# Substitutions in a minibinder against a Halorhabdus DUF4382 protein

The target is a DUF4382 domain-containing protein from Halorhabdus.

Target sequence: MGSNTDPTRRTVLGTVGTGALVLVSGCGMLGRGTVTAQYMIEPVDGGGSLSDSEVDINGGSHAVDEFELEETTEIRYTVGVLSGPSIDAFLVEADNLDAIEAGEGFTAIDGSITLDAEVANVDGVELEAGSYALVIDNGDVEPENA

Starting binder: RRRRRRRRRQQLNFQFQVFNDGDISEFIRFISRDDNDDETREFKEAIQELQQRKDKLDPDTYRRRLTRLIIKYIRYLFRQRRRRRQ

The two are predicted to dock like this:
Amino acid sequence: MGSNTDPTRRTVLGTVGTGALVLVSGCGMLGRGTVTAQYMIEPVDGGGSLSDSEVDINGGSHAVDEFELEETTEIRYTVGVLSGPSIDAFLVEADNLDAIEAGEGFTAIDGSITLDAEVANVDGVELEAGSYALVIDNGDVEPENA
Amino acid sequence: RRRRRRRRRQQLNFQFQVFNDGDISEFIRFISRDDNDDETREFKEAIQELQQRKDKLDPDTYRRRLTRLIIKYIRYLFRQRRRRRQ
């Protein structure tokens, strides 16, 4: 089991673009560095977190954390960069994930978008019942409504 | 006659990039400005102690610990504010 040090472990099956940062590295001028970020998603009114995790995200990639809501819920999320560059973060309806993975245009949920942050907290996004995701982006994608 | 501040959910939205110790101190003072309880005091003391050790830590360790402290405190604020709404 790969330990938490392998950035491509997040979706070994090659879900995102730059799987190996393998950055060829010789000098670090070649690309954006890997981010390690801690994040949490939870209902404002309690009931326990929907997610509370730490991820590594290669430069030119993003991470996705999907969750389901059975009723209208106010959601908050927090993201903090533990190492690496600042990130973008936002919520999307799950319908947008195929477009995100295909490099196509997509819309993030209004009031959920954080750009270029080391620490961000977004509080009180009201979502109807449905399927959603938090996207944490390291230089890969940008919603059309940003 | 108007009631001042009926307790209703107070949103806490922010984002920032860490620039220097002065900016961090201002940010910490901002996010904790409405709270004087023991947890808030401990958080501020932990931040101060971390900042005093900054030169003894490598930059990545310092940043990681700082971010973890801030996120831990944000989680506490949400739990505390949820209880106040009850």

All structures and outcomes here are computed predictions, and none has been checked by experiment.

## N13E/D60E

Binder Asn13, in the loop before the first strand, hydrogen-bonds to the backbone of target Asp123. Asp60, in the binder's third helix, only grazes target Leu82.

The mutant comes out behind the starting design in the prediction. Glu13 loses the hydrogen bond, Glu60 stays peripheral, and binder Gln17 and Val18 lose bonds to target Asp116 and Glu118. Extra negative charge may suit this acidic stretch poorly, though neither substitution is isolated.

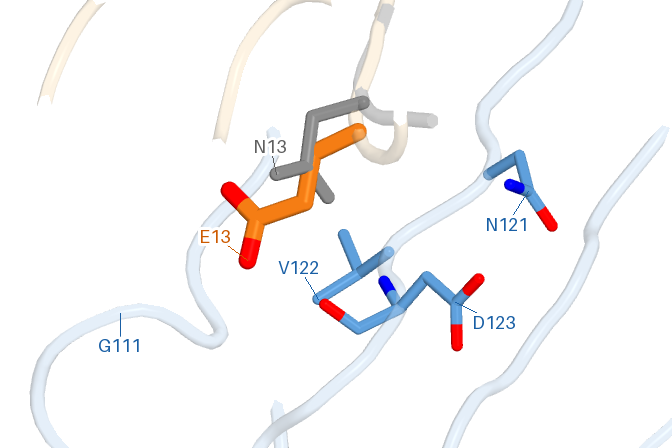
N13E beside target Asn121, Val122 and Asp123, with the old side chain gray, the new one orange and target residues blue. The close-ups each come from a single predicted structure, whose polar contacts are dashed; the text goes by what most predictions agree on, which may be fewer bonds.

## Q15M/F78Q

Gln15, in the binder's strand, lies against target Thr114 and Ala120 and hydrogen-bonds to the Leu115 backbone. Phe78, in its third helix, covers target Arg76, Asn121 and Asp123.

The pair is computed to be unfavorable. Met15 touches Leu115 but cannot replace the amide's hydrogen bond, while Gln78 bonds to Asp123 and leaves Asn121. Losing either the amide or the broad ring could be responsible.

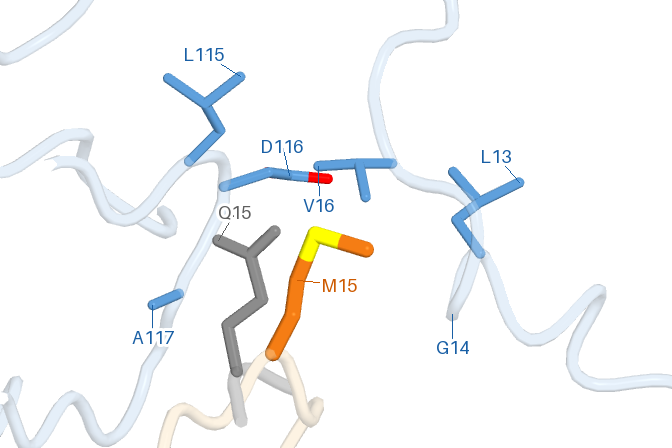
Q15M near target Leu115, Asp116 and Ala117, with the old binder laid onto the new pose.

## I74L/F78Y

In the binder's third helix, Ile74 rests on target Thr78, one turn from Phe78 and its contacts with target Arg76, Asn121 and Asp123.

Predicted binding is essentially unchanged, so the starting design remains the running best. Tyr78 keeps the ring contacts and adds hydrogen bonds to Asn121 and Asp123, while Leu74 hardly reaches Thr78. A gain and a loss may be cancelling.

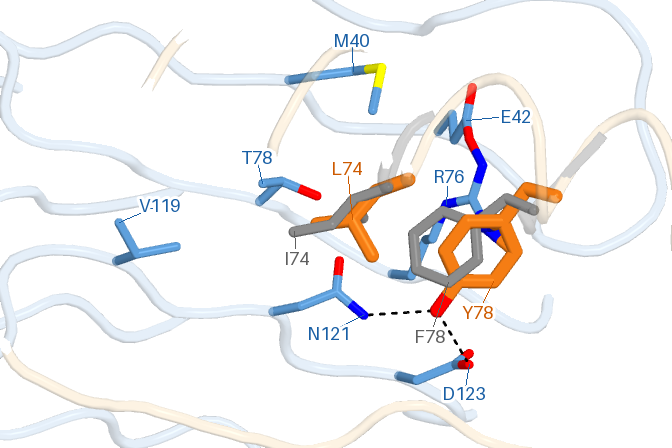
I74L/F78Y with target Arg76, Thr78, Asn121 and Asp123.

## N13Y/V18N

These positions flank the binder's strand. Asn13 bonds to the backbone of target Asp123, and Val18 sits against target Glu118, bonding to it through its own backbone.

The modelled interface deteriorates severely. The binder can no longer be placed reliably, so there are no trustworthy contacts to explain why. Changing both flanks together may unsettle the strand's pairing.

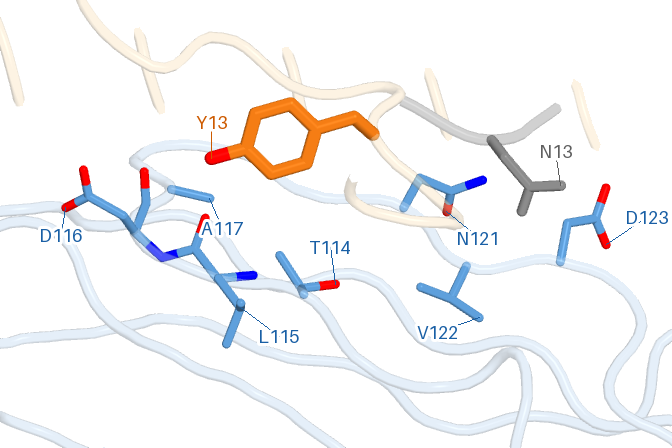
N13Y near target Asn121, Val122 and Asp123, with the mutant laid onto the earlier design's pose.

## Q17K/E45R

Binder Gln17, just past the strand, touches target Asp116 and Glu118 and hydrogen-bonds to Asp116. Glu45, in the binder's second helix, has no lasting contact with the target.

This mutant is predicted to boost binding and becomes the running best. Lys17 lies against both acids and forms a salt bridge with Asp116, while Arg45 remains unengaged. The bridge is the likeliest explanation, but the charge reversal at position 45 could also contribute.

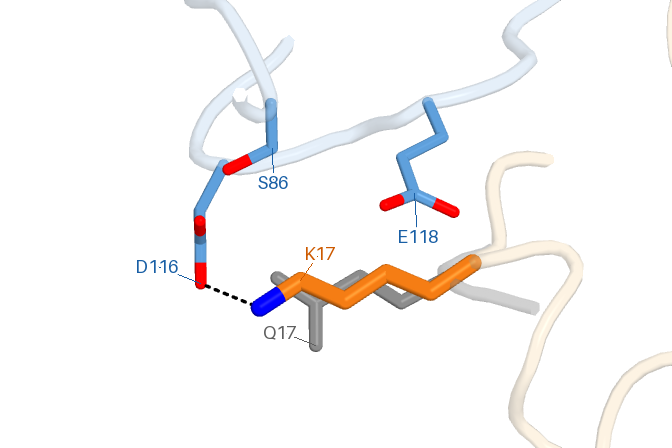
Q17K with target Ser86, Asp116 and Glu118.

## Q10R

Gln10, in the binder's N-terminal loop, only brushes target Asp123.

The prediction stays about level, and the substitution is not kept. Arg10 is just as marginal a contact, which suggests that a positive charge adds little unless it is positioned to pair.

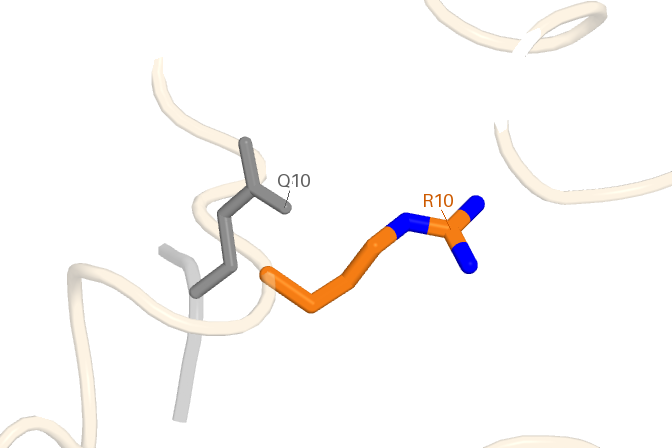
Q10R, with no target residue near enough to be drawn.

## Q11L

In the same loop, binder Gln11 leans on target Asp123 and hydrogen-bonds to its backbone.

Leucine is predicted to diminish binding. It finds no steady partner, binder Leu12 loses its backbone bond to Asp123, and binder Arg85 loses a salt bridge to target Asp45. The glutamine amide probably helps pin this loop down.

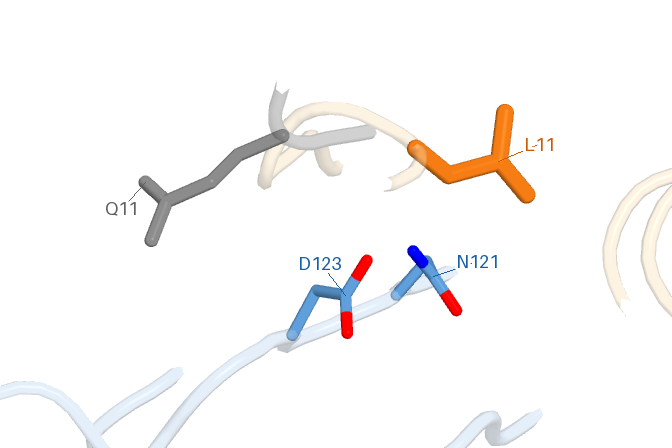
Q11L near target Asn121 and Asp123, with the old binder laid onto the new pose.

## N13D/F14I

Binder Asn13 bonds to the backbone of target Asp123. Its strand neighbour Phe14 pairs backbone to backbone with target Asn121 and also rests against it.

The mutant falls behind the running best in the prediction. Both hydrogen bonds survive, but Ile14 loses the packing, and binder Gln11 and Leu12 let go of Asp123. The missing ring, or a new carboxylate near Asp123, may loosen this end.

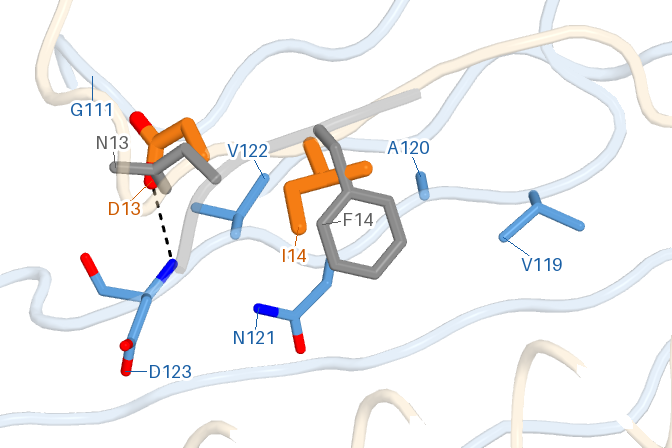
N13D/F14I with target Val119, Ala120, Asn121 and Asp123.

## R82K

Arg82, late in the binder's third helix, forms a salt bridge with target Glu42 and lies along the target loop at Asp45 and Gly46.

The swap is computed to be unfavorable. Lys82 keeps the charge but loses the bridge and only skims the loop, so arginine's reach and broad guanidinium group seem to matter.

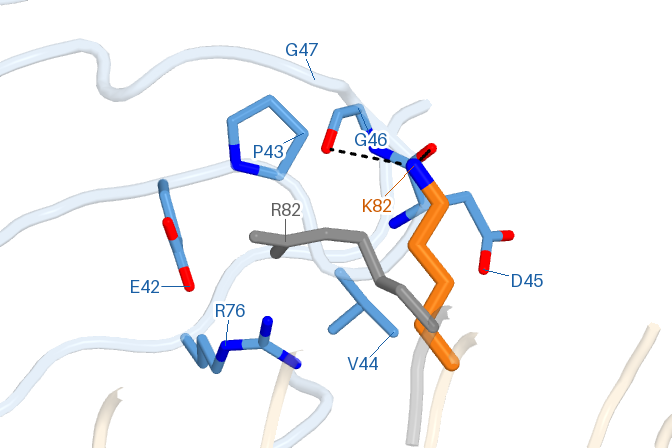
R82K with target Glu42, Val44, Asp45 and Gly46.

## R63E/T67I

Earlier in that helix, binder Arg63 touches target Ser83 and forms a salt bridge with Glu118. Binder Thr67 sits over target Gly80, Val81 and Leu82, hydrogen-bonding to the Val81 backbone.

Here the modelled interface deteriorates. Glu63 places a like charge beside Glu118, and Ile67 reaches target Val119 but has no hydroxyl for the hydrogen bond. The added hydrophobic contact apparently cannot repay these polar losses.

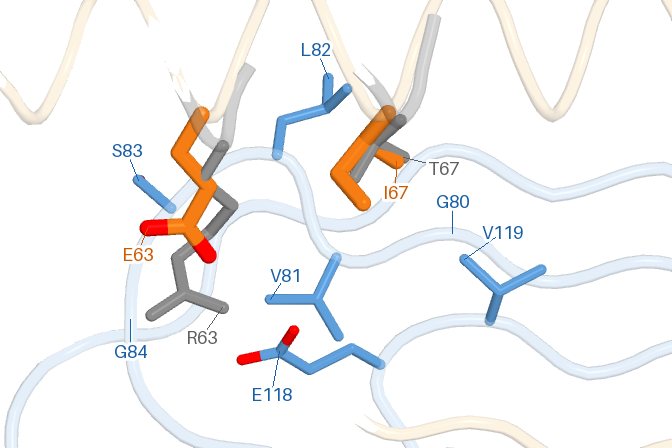
R63E/T67I with target Gly80, Val81, Leu82, Glu118 and Val119.

## R63W

This time binder Arg63, the partner of target Ser83 and Glu118, changes alone.

Tryptophan comes out far behind in the prediction. It merely grazes target Leu82, the salt bridge is gone, and binder Gln11 releases target Asp123. The site probably favors a flexible cation, and a bulky ring may also shift the binder's seating.

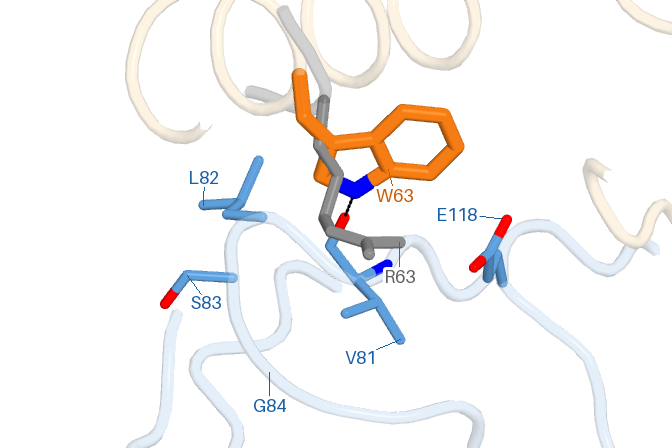
R63W with target Leu82, Ser83, Gly84 and Glu118.

## Q15E/K17D

Binder Gln15 contacts target Thr114, Ala120 and the Leu115 backbone. Binder Lys17 bridges to target Asp116 and touches Glu118.

Together these substitutions are predicted to diminish binding sharply. Glu15 retains only a glancing contact with target Ala117, Asp17 disengages, and the preceding loop loses hydrogen bonds to target Asp123. Repulsion from Asp116 and Glu118 is the natural inference.

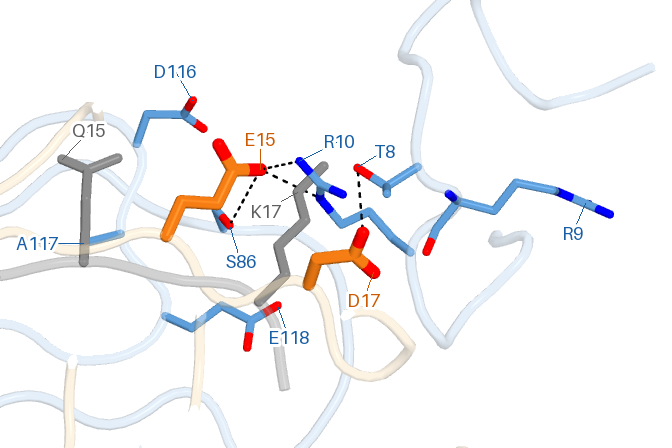
Q15E/K17D near target Asp116, Ala117 and Glu118, with the old binder laid onto the new pose.

## L12Y/F19L

Binder Leu12 uses its backbone to bond to target Asn121 and Asp123. Phe19, in the loop beyond the binder's strand, scarcely meets target Glu118.

The combination is computed to be unfavorable. Leu19 settles against Glu118 and gains a backbone bond, but Tyr12 and binder Gln11 both lose their hold on Asp123. The cost at one end of the strand may outweigh the gain at the other.

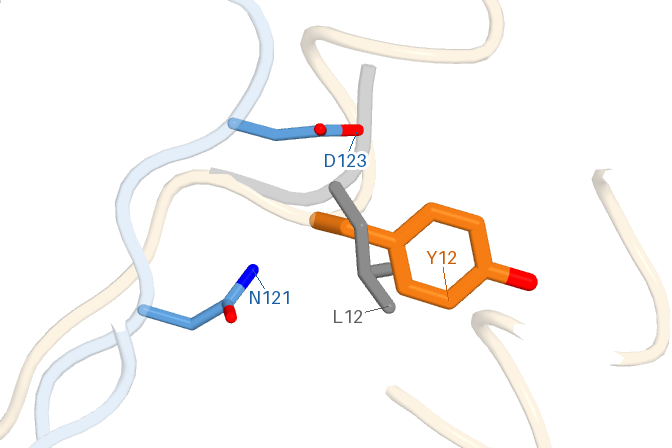
L12Y with target Asn121 and Asp123.

## R75Q/R85E

In the binder's third helix, Arg75 rests on target Met40 and forms a salt bridge with Asp52. Binder Arg85 bridges to target Asp45 and bonds to the Val44 backbone, but sits near the like-charged target Arg76.

The mutant comes out ahead in the prediction and is the new running best. Gln75 keeps the Met40 contact, yet both bridges go and Glu85 lies close to Asp45, so the local contacts explain this poorly. Relief of the repulsion with Arg76 may help, as may a new bridge from binder Arg9 to Asp45.

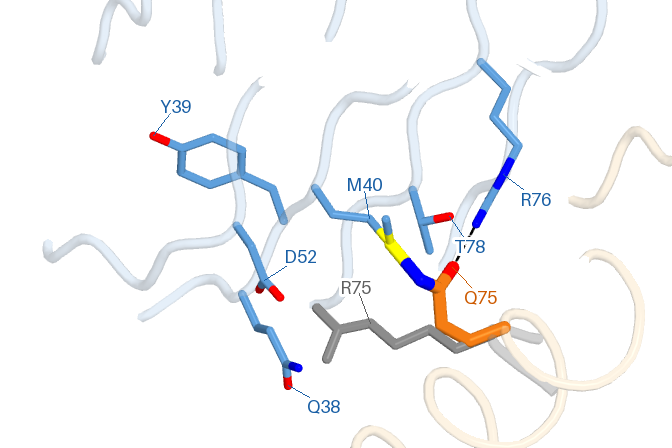
R75Q with target Gln38, Met40, Asp52 and Thr78.

## F19T

Binder Phe19, with its faint contact to target Glu118, is now replaced on its own.

The modelled interface improves, and the substitution is carried forward. Thr19 nestles against Glu118 and hydrogen-bonds to it through both backbone and side chain. Leu19 also made the backbone bond, so a smaller residue probably lets the loop approach, with threonine adding a hydroxyl suited to the carboxylate.

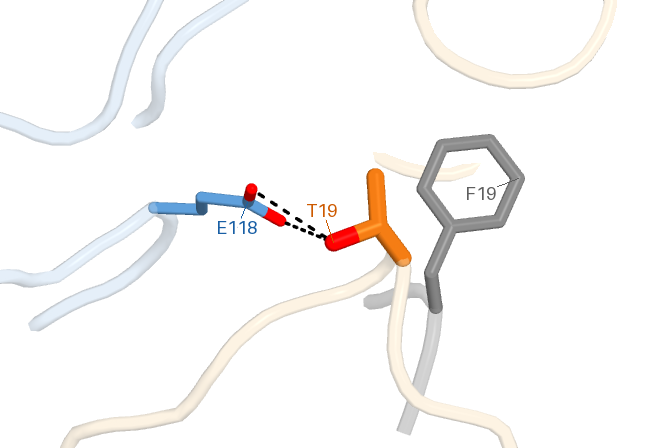
F19T with target Glu118.

## F16W

Phe16, in the binder's strand, pairs with the backbone of target Glu118 and Val119 and lies against Val119.

Tryptophan is computed to be strongly unfavorable. It makes the same contacts, so the cause is not evident locally. Elsewhere, binder Thr19 loses its side-chain bond to Glu118, and binder Arg9 loses bridges to target Asp45 and Glu74. Perhaps the larger ring nudges the whole binder.

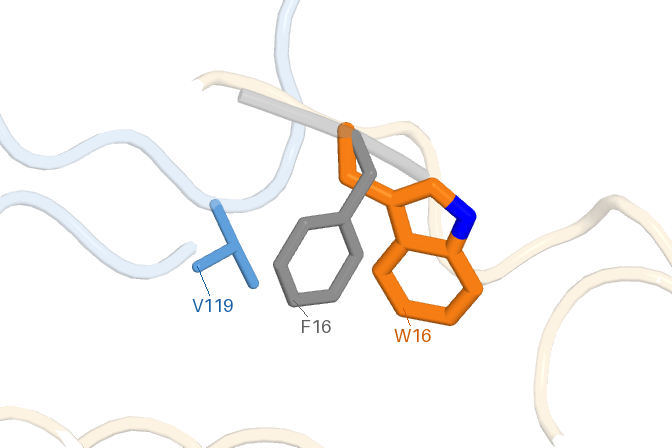
F16W with target Val119.

## F14V/F78Q

Binder Phe14 and Phe78 converge on target Asn121 from strand and helix, and Phe78 also covers target Arg76 and Asp123.

The prediction puts this mutant behind the running best. Val14 keeps only the backbone pairing, and Gln78 touches and hydrogen-bonds to Arg76 alone. As in the earlier mutants that removed either ring, lost packing around Asn121 is a plausible cause.

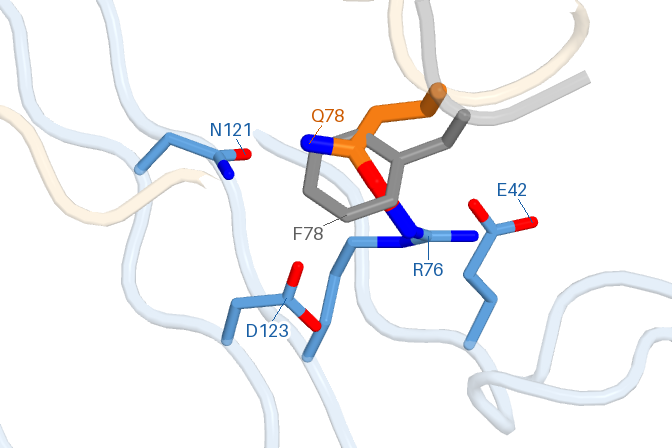
F78Q with target Glu42, Arg76, Asn121 and Asp123.

## The design with Q17K/F19T/E45R/R75Q/R85E

The overall best carries these five substitutions and comes out far ahead of the start in the prediction, with a confidently modelled interface.

Final binder: RRRRRRRRRQQLNFQFKVTNDGDISEFIRFISRDDNDDETREFKRAIQELQQRKDKLDPDTYRRRLTRLIIKYIQYLFRQRRRREQ

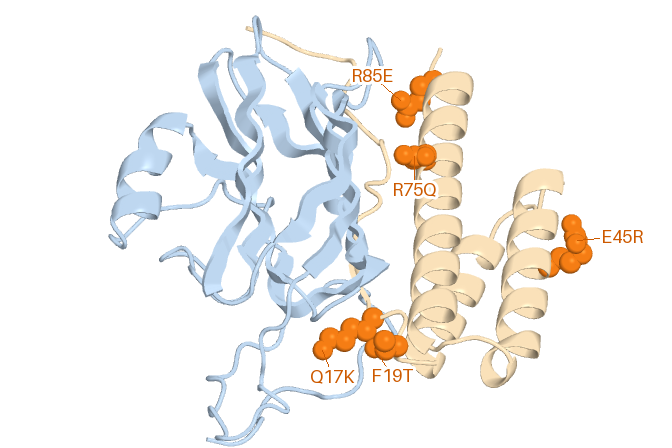
The final complex, with the target pale blue, the binder pale orange and the side chains that differ from the start as orange spheres.

## What this target wants from a binder

The predictions favor a binder strand paired with target Glu118 to Asn121, with a helix alongside. In the strand they favor Phe16 over tryptophan and, judging from double mutants, Phe14 and Gln15. Just beyond it, they prefer a cation at binder position 17 for target Asp116 and a small hydroxyl side chain at 19 for target Glu118. Before it, binder Gln11, Leu12 and Asn13 appear worth keeping for their hold on target Asp123.

On the helix, the predictions favor arginine at binder positions 63 and 82, facing target Glu118 and Glu42, and probably an aromatic ring at 78. They disfavor tryptophan at 16 or 63, leucine at 11, and mutants that bring acids near target Asp116, Glu118 or Asp123. Positive charge seems to pay only in the right place: Q10R is neutral in the prediction, and R75Q/R85E is computed to be favorable despite giving up two arginines.